Side-chain replacements in a minibinder against a bacterial RNA methyltransferase

The site on this bacterial RNA methyltransferase posed a mixed chemical problem. Its strands and loops placed methionines and aromatic rings beside lysines and arginines, so a binder had to cover greasy surface while accommodating positive charge. Every structure and binding outcome described here came from computational prediction, and none was measured.

Target sequence: MAYNKELAEKVRNLLRNTDGLTEKQMFGGLAFMLNGNMACGVVGEELMVRVGPENYQDALAERYTRPMDYTGRPLKGMVYVEEDAVAADLDAWVSRGAEFAGSLPPK

Starting minibinder, 91 residues: SPTKLDFILEEVRKVWDSYRKVGKINEEAFNEYKNFVIKELGINSEELQKTLQFVYNLIFLQADEGDFEPFKMDVRHAFLKYPKVKEKALQ

Structure prediction before any mutation:
């Protein structure tokens, strides 16, 4: 309802060969989980990507990204990737989220 | 003296603790929290529903990363976002 289902299908296809992949419905979006750790998700026409704390400032320096700050407080290590970057670089952003989530202990 | 928001923030710890023990959101516990908030504030507006949706997502997004106090602060800010919700919460 609150996310682009075609975009979600593209993300699902990019991750189709990833062991331990599950999906979780959230309000306003769909989250893609790797071994119980969130990697990325679709919110409206945008992607949310968990790049992690080490890569956070580099991700924010890229065009068409912004912090995830639902309440005026940013969630460190999480970025929104805006529609123009989604259109241009979807596979790269999905890979960055999957790489970080894959580096975490399974839950 | 305590505000309604103080009770709402104390109650959200139950949902946080449940998530921390199991590694996933307890949907029944969140529904009970939602009903507690609606009863405590005496409203069930679109703004309150949006506020509760933010709280649900915050549990999901933040519980892996840290301590209750930063999460509690984010929940506080969520209840202060919409003026009508804020007015009720600060009573």
């Amino acid at each position: 309802m609150a996310y682009n289902k075609e975009l979600a299908e593209k993300v699902r296809n990019l991750l189709r060969n990833t062991d331990g992949l599950t999906e979780k419905q959230m309000f306003g979006g769909l989250a893609f989980m790797l071994n119980g750790n969130m990697a990325c998700g679709v919110v409206g026409e945008e992607l949310m990507v968990r790049v992690g704390p080490e890569n956070y400032q580099d991700a924010l320096a890229e065009r068409y990204t912004r912090p995830m700050d639902y309440t005026g407080r940013p969630l460190k290590g999480m970025v929104y990737v805006e529609e123009d970057a989604v259109a241009a670089d979807l596979d790269a952003w999905v890979s960055r989220g999957a790489e970080f989530a894959g580096s975490l202990p399974p839950k | 003296s305590p505000t309604k928001l103080d009770f709402i923030l104390e109650e959200v710890r139950k949902v946080w603790d449940s998530y921390r023990k199991v590694g996933k959101i307890n949907e029944e516990a969140f529904n009970e929290y939602k009903n507690f908030v609606i009863k405590e504030l005496g409203i069930n507006s679109e703004e309150l529903q949006k506020t509760l949706q933010f709280v649900y997502n915050l549990i999901f997004l933040q519980a892996d990363e840290g301590d209750f106090e930063p999460f509690k602060m984010d929940v506080r800010h969520a209840f202060l976002k919409y003026p009508k919700v804020k007015e009720k919460a600060l009573q």

Each round was compared with the parent, the best design up to that point.

Round 1 made the binder replacements Gln53→Lys in helix 3 and His77→Lys in helix 4. Gln53 had rested against target Phe27, while His77 had grazed target Thr71. With both replacements, the modelled complex stayed about as stable as before, and neither was kept. The lysines made the same contacts as their predecessors, and new polar links elsewhere to target Lys24 and Tyr70 brought no evident benefit.

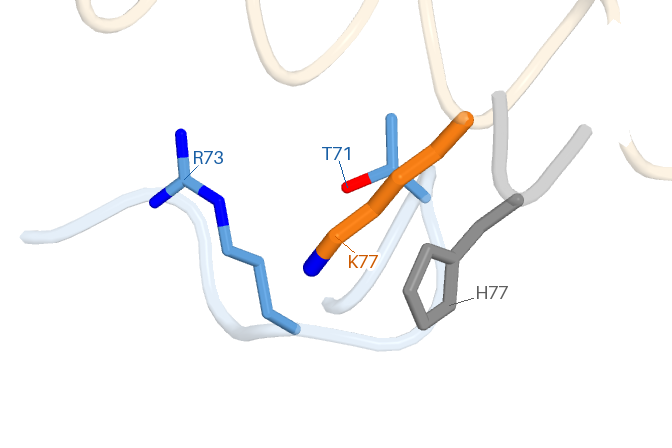
His77→Lys near target Thr71 and Arg73, with the old side chain gray, the new one orange and target residues blue. In every panel, a dashed line is a polar contact in that particular model; the description keeps to bonds found in a majority of the models.

Round 2 tried Gln53→Met and Asn57→Ser in helix 3. Both old residues had touched target Phe27, and Asn57 had also hydrogen-bonded to its backbone and contacted target Met26. The prediction flagged little change in affinity, so the parent stood. Met53 made only light contact, but Ser57 preserved the backbone bond, suggesting that a smaller polar group could do the same job.

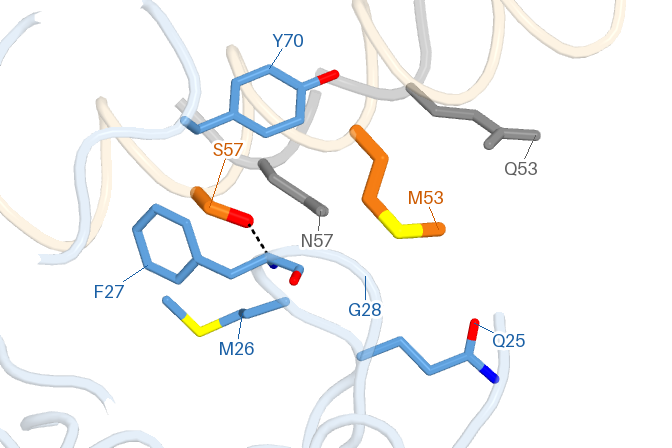
Asn57→Ser and Gln53→Met beside target Gln25, Met26, Phe27 and Gly28.

Round 3 introduced Phe54→Thr and Gln62→Met, at helix 3 positions that had lain against target Tyr70 and Leu75, respectively. Assuming the binder acquired both, the complex was expected to be about as stable as before. Each new side chain retained its partner, which may explain the tolerance. Neither was carried forward.

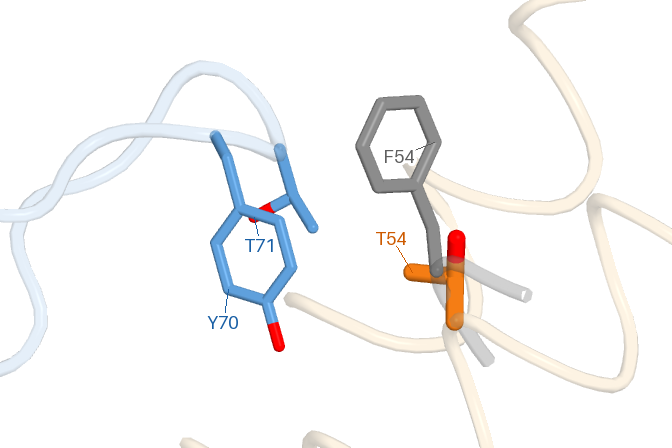
Phe54→Thr beside target Tyr70 and Thr71.

Round 4 combined Tyr56→Thr in helix 3 with Asp74→Asn in helix 4. Tyr56 had leaned on target Phe27, and Asp74 had formed a salt bridge with target Arg73. Predicted binding after these replacements was weaker, and they were dropped. Thr56 had no lasting contact, and Asn74 only brushed target Leu75. Either loss of contact could have been responsible.

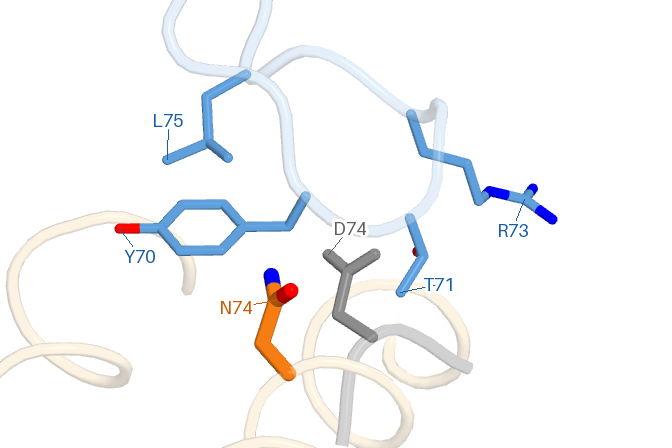
Asp74→Asn with target Tyr70, Thr71, Arg73 and Leu75.

Round 5 made the single replacement Pro70→Glu in helix 4, where the proline had just reached target Arg73. On this prediction, the replacement would make binding much stronger, and the variant became the parent. Glu70 only skimmed target Arg73 and Lys76. Elsewhere, binder Glu27 and Tyr56 gained polar links to target Lys24, and binder Tyr19 bonded to the backbone of target Gly36. An acid plausibly suited the positive neighborhood, and removing proline may have let the helix settle differently, but the direct contacts did not explain so large a gain.

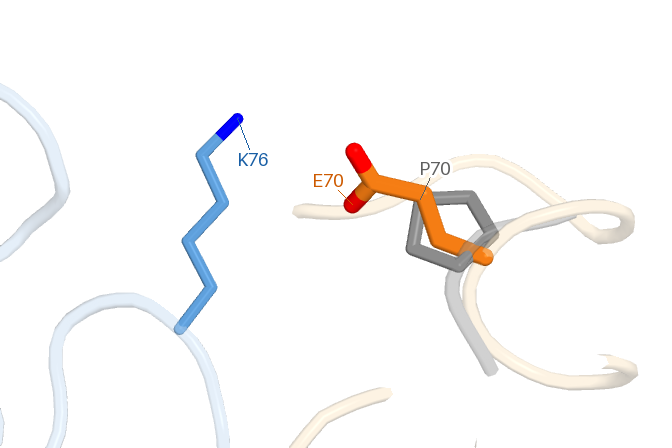
Pro70→Glu near target Lys76, with the old binder laid onto the new pose.

Round 6 paired Leu58→Lys in helix 3 with Asp64→Asn in the following loop. Leu58 had sat against target Leu75. Asp64 had formed salt bridges with target Arg50 and Lys107 and bonded to the backbone of target Met38. Owing to the pair, the modelled complex weakened, and the parent was retained. Lys58 scarcely reached target Leu75, while Asn64 hydrogen-bonded to target Asn37 and Lys107. Lost hydrophobic packing was a plausible cause, though it could not be separated from the loop change.

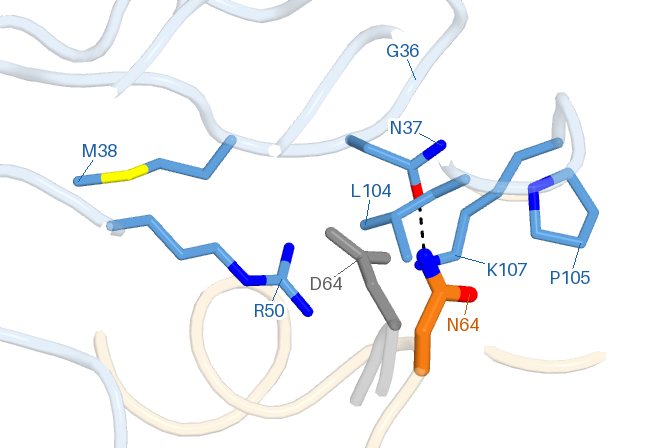
Asp64→Asn among target Asn37, Met38, Arg50 and Lys107.

Round 7 tested Tyr56→Leu and Leu58→Ala. Tyr56 had contacted target Phe27 and hydrogen-bonded to target Lys24, while Leu58 had met target Leu75. The prediction flagged a large affinity loss, and the pair was set aside. Leu56 made no steady contact, Ala58 merely grazed target Tyr70, and binder Glu27 lost its salt bridge to target Lys24. Shrinking both side chains probably left helix 3 poorly supported.

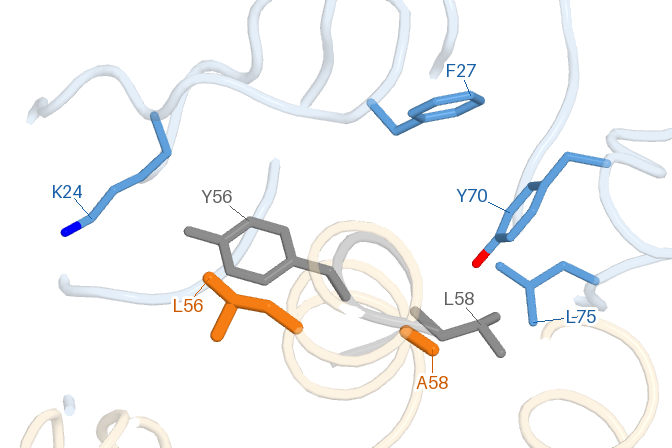
Tyr56→Leu and Leu58→Ala with target Lys24, Phe27, Tyr70 and Leu75.

Round 8 examined Asn57→Asp alone. The asparagine had nestled against target Met26 and Phe27, bonding to the latter's backbone. Assuming the binder took this replacement, computed stability remained about the same, so it was not adopted. Asp57 kept those contacts, apparently serving as well as the amide, while gains and losses elsewhere seemed to cancel.

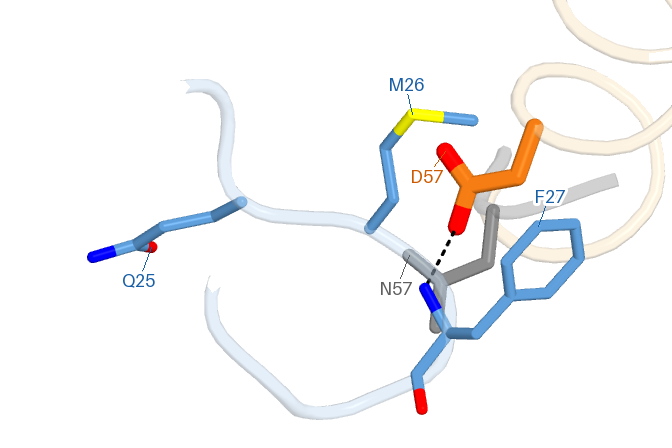
Asn57→Asp beside target Gln25, Met26 and Phe27.

Round 9 repeated Asn57→Asp together with Phe60→Ile in helix 3. Phe60 had spread across target Lys24, Met26, Ala31 and Met33. Predicted binding after the pair was stronger, and both replacements entered the parent. Asp57 held the backbone bond, while Ile60 touched target Lys24 and Met26 and bonded through its own backbone to target Lys107. Since Asp57 alone had been neutral, the gain pointed to Ile60, at least alongside Asp57. The smaller side chain may have allowed a better seating of the helix.

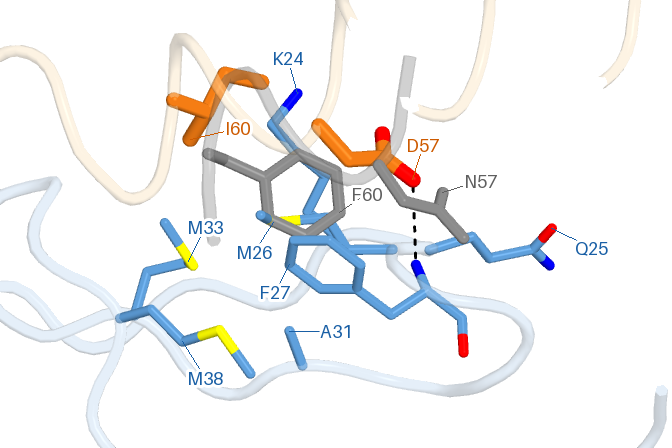
Phe60→Ile and Asn57→Asp with target Lys24, Met26, Phe27, Ala31 and Met33.

Round 10 brought Asp17→Glu in helix 1 and His77→Tyr. Asp17 had no regular partner, whereas His77 now lay against target Arg73. On this prediction, the pair would make binding little different, and the parent stood. Glu17 stayed out of contact and Tyr77 met the same arginine, consistent with a largely unaltered interface.

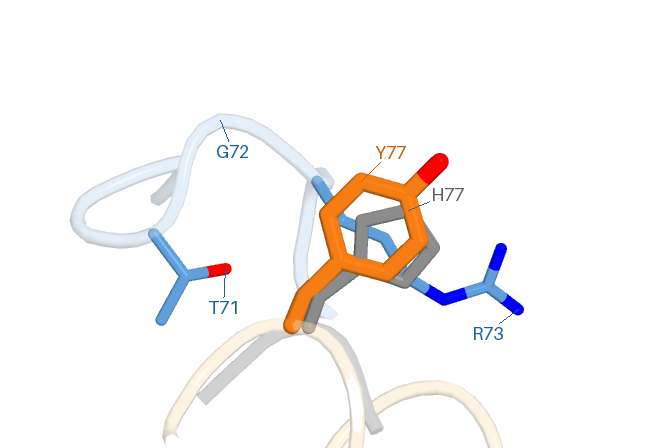
His77→Tyr near target Thr71, Gly72 and Arg73.

Round 11 combined Leu61→Glu in helix 3 with Asp64→Tyr. Leu61 had sat among target Phe27, Met38, Arg50 and Met78, and Asp64 had paired with target Lys107. Owing to these replacements, the modelled complex weakened greatly, and both were discarded. Glu61 gained a salt bridge to target Arg50 but lost target Met78, while Tyr64 met target Arg50 and Leu104. Burying a charge in greasy surroundings may have cost more than the bridge returned, although the bulky tyrosine could also have contributed.

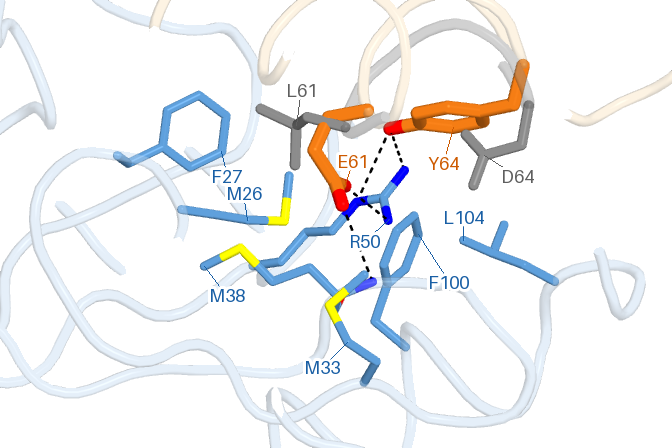
Leu61→Glu and Asp64→Tyr among target Phe27, Met38, Arg50 and Leu104.

Round 12 tried Asp57→Ala and His77→Arg. Asp57 had bonded to the backbone of target Phe27, and His77 had touched target Arg73. The prediction flagged a steep fall in affinity, leaving the parent in place. Ala57 kept its packing but lacked the hydrogen bond, and Arg77 put positive charge close to target Arg73. Both were plausible penalties, and this round could not apportion them.

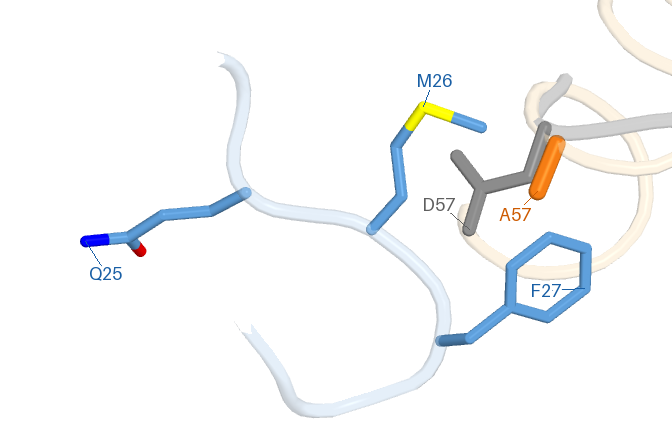
Asp57→Ala beside target Gln25, Met26 and Phe27.

Round 13 introduced Asp74→His and His77→Tyr. Both old residues had engaged target Arg73, Asp74 through a salt bridge. Assuming the binder acquired the pair, the complex was predicted to be about as stable as before, and neither was kept. His74 lay against target Arg73 and Leu75, and Tyr77 covered target Thr71, Gly72 and Arg73. Ring packing may have compensated for the missing bridge.

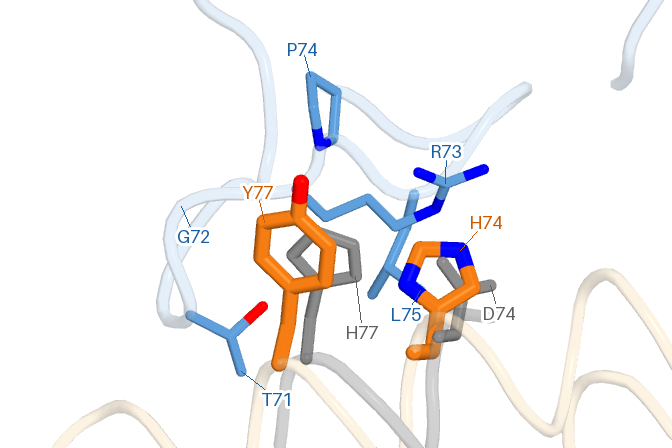
Asp74→His and His77→Tyr along target Thr71 through Leu75.

Round 14 made Asp57→Trp alone, where the aspartate had touched target Met26 and bonded to the backbone of target Phe27. Computed binding after the replacement was much weaker, and it was rejected. Trp57 reached target Lys24, Met26, Phe27 and Met33 but lost the bond, and binder Leu58 and Asp74 each lost some packing. Broader contact apparently could not substitute for the small polar fit shared by Asn, Ser and Asp.

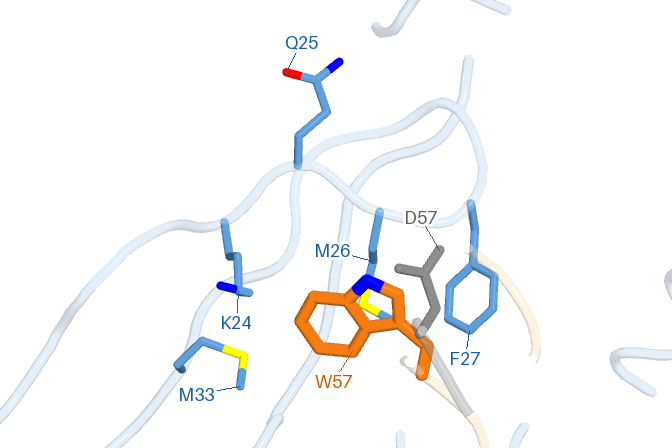
Asp57→Trp with target Lys24, Met26, Phe27 and Met33.

Round 15 paired Phe54→Thr with Asp64→Ser. In this parent, Phe54 had contacted target Phe27, Tyr70, Thr71 and Leu75, and Asp64 had formed a salt bridge with target Lys107. On this prediction, the pair would make binding stronger, and the variant became the parent. Thr54 retained only target Tyr70, Ser64 hardly reached target Lys107, and binder His77 gained contact with target Thr71. These mostly reduced contacts did not explain the improvement, and neither replacement could be credited alone.

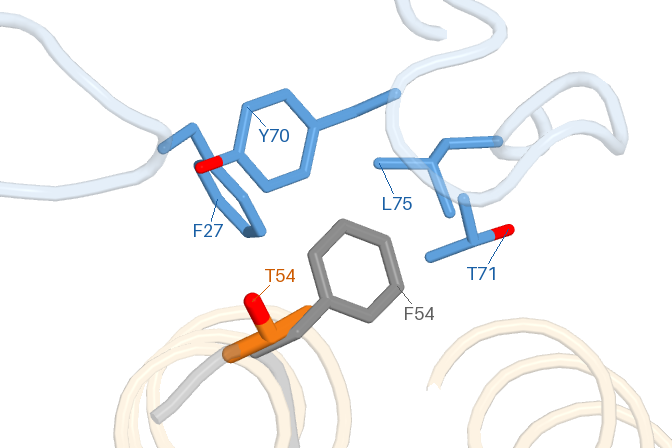
Phe54→Thr with target Phe27, Tyr70, Thr71 and Leu75.

Round 16 tested Gly23→Asp in a binder loop and Ile60→Glu. Gly23 had brushed target Lys107, and Ile60 had rested on target Lys24 and Met26. With these replacements, the modelled complex held about as well as before, and the parent remained. Asp23 settled against target Lys107, while Glu60 kept the backbone bond to that lysine and traded packing for a salt bridge with target Lys24, perhaps an even exchange.

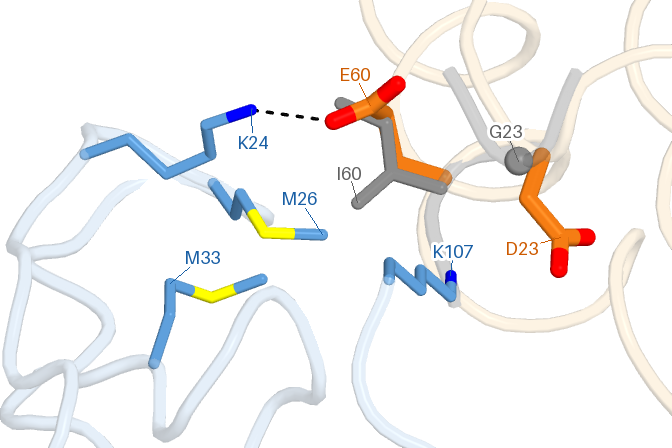
Ile60→Glu and Gly23→Asp with target Lys24, Met26, Met33 and Lys107.

The best design overall came from round 15 and carried Phe54→Thr, Asn57→Asp, Phe60→Ile, Asp64→Ser and Pro70→Glu. Its predicted binding was far better than that of the start, and its interface was modelled with confidence.

Final sequence: SPTKLDFILEEVRKVWDSYRKVGKINEEAFNEYKNFVIKELGINSEELQKTLQTVYDLIILQASEGDFEEFKMDVRHAFLKYPKVKEKALQ

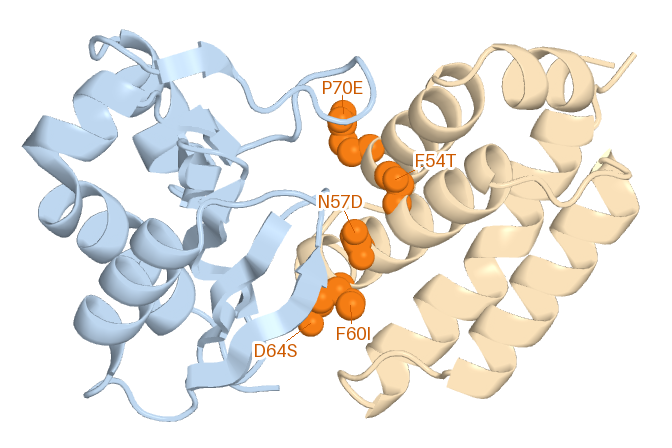
The whole final complex, with the target pale blue, the binder pale orange and side chains that differ from the start as orange spheres.

The predictions favored a binder whose helix 3 covered the patch around target Phe27. Binder position 57 called for a small polar side chain able to bond to that residue's backbone. Leucines suited binder positions 58 and 61, the first reaching target Leu75 and the second target Met38 and Met78. Isoleucine was preferred to phenylalanine at binder position 60, and the small Thr54 and Ser64 were favored as a pair. In helix 4, the predictions strongly favored glutamate over proline at position 70. Binder Glu70 and Asp74 both ended in salt bridges with target Arg73, although His74 with Tyr77 served about as well.

The clearest thing to avoid was a bulky residue at binder position 57 that sacrificed the backbone bond. On the less certain evidence of paired replacements, the predictions also disfavored alanine at binder position 57, charge at 58 or 61, shortening Tyr56 or Leu58, and an arginine at 77 facing target Arg73.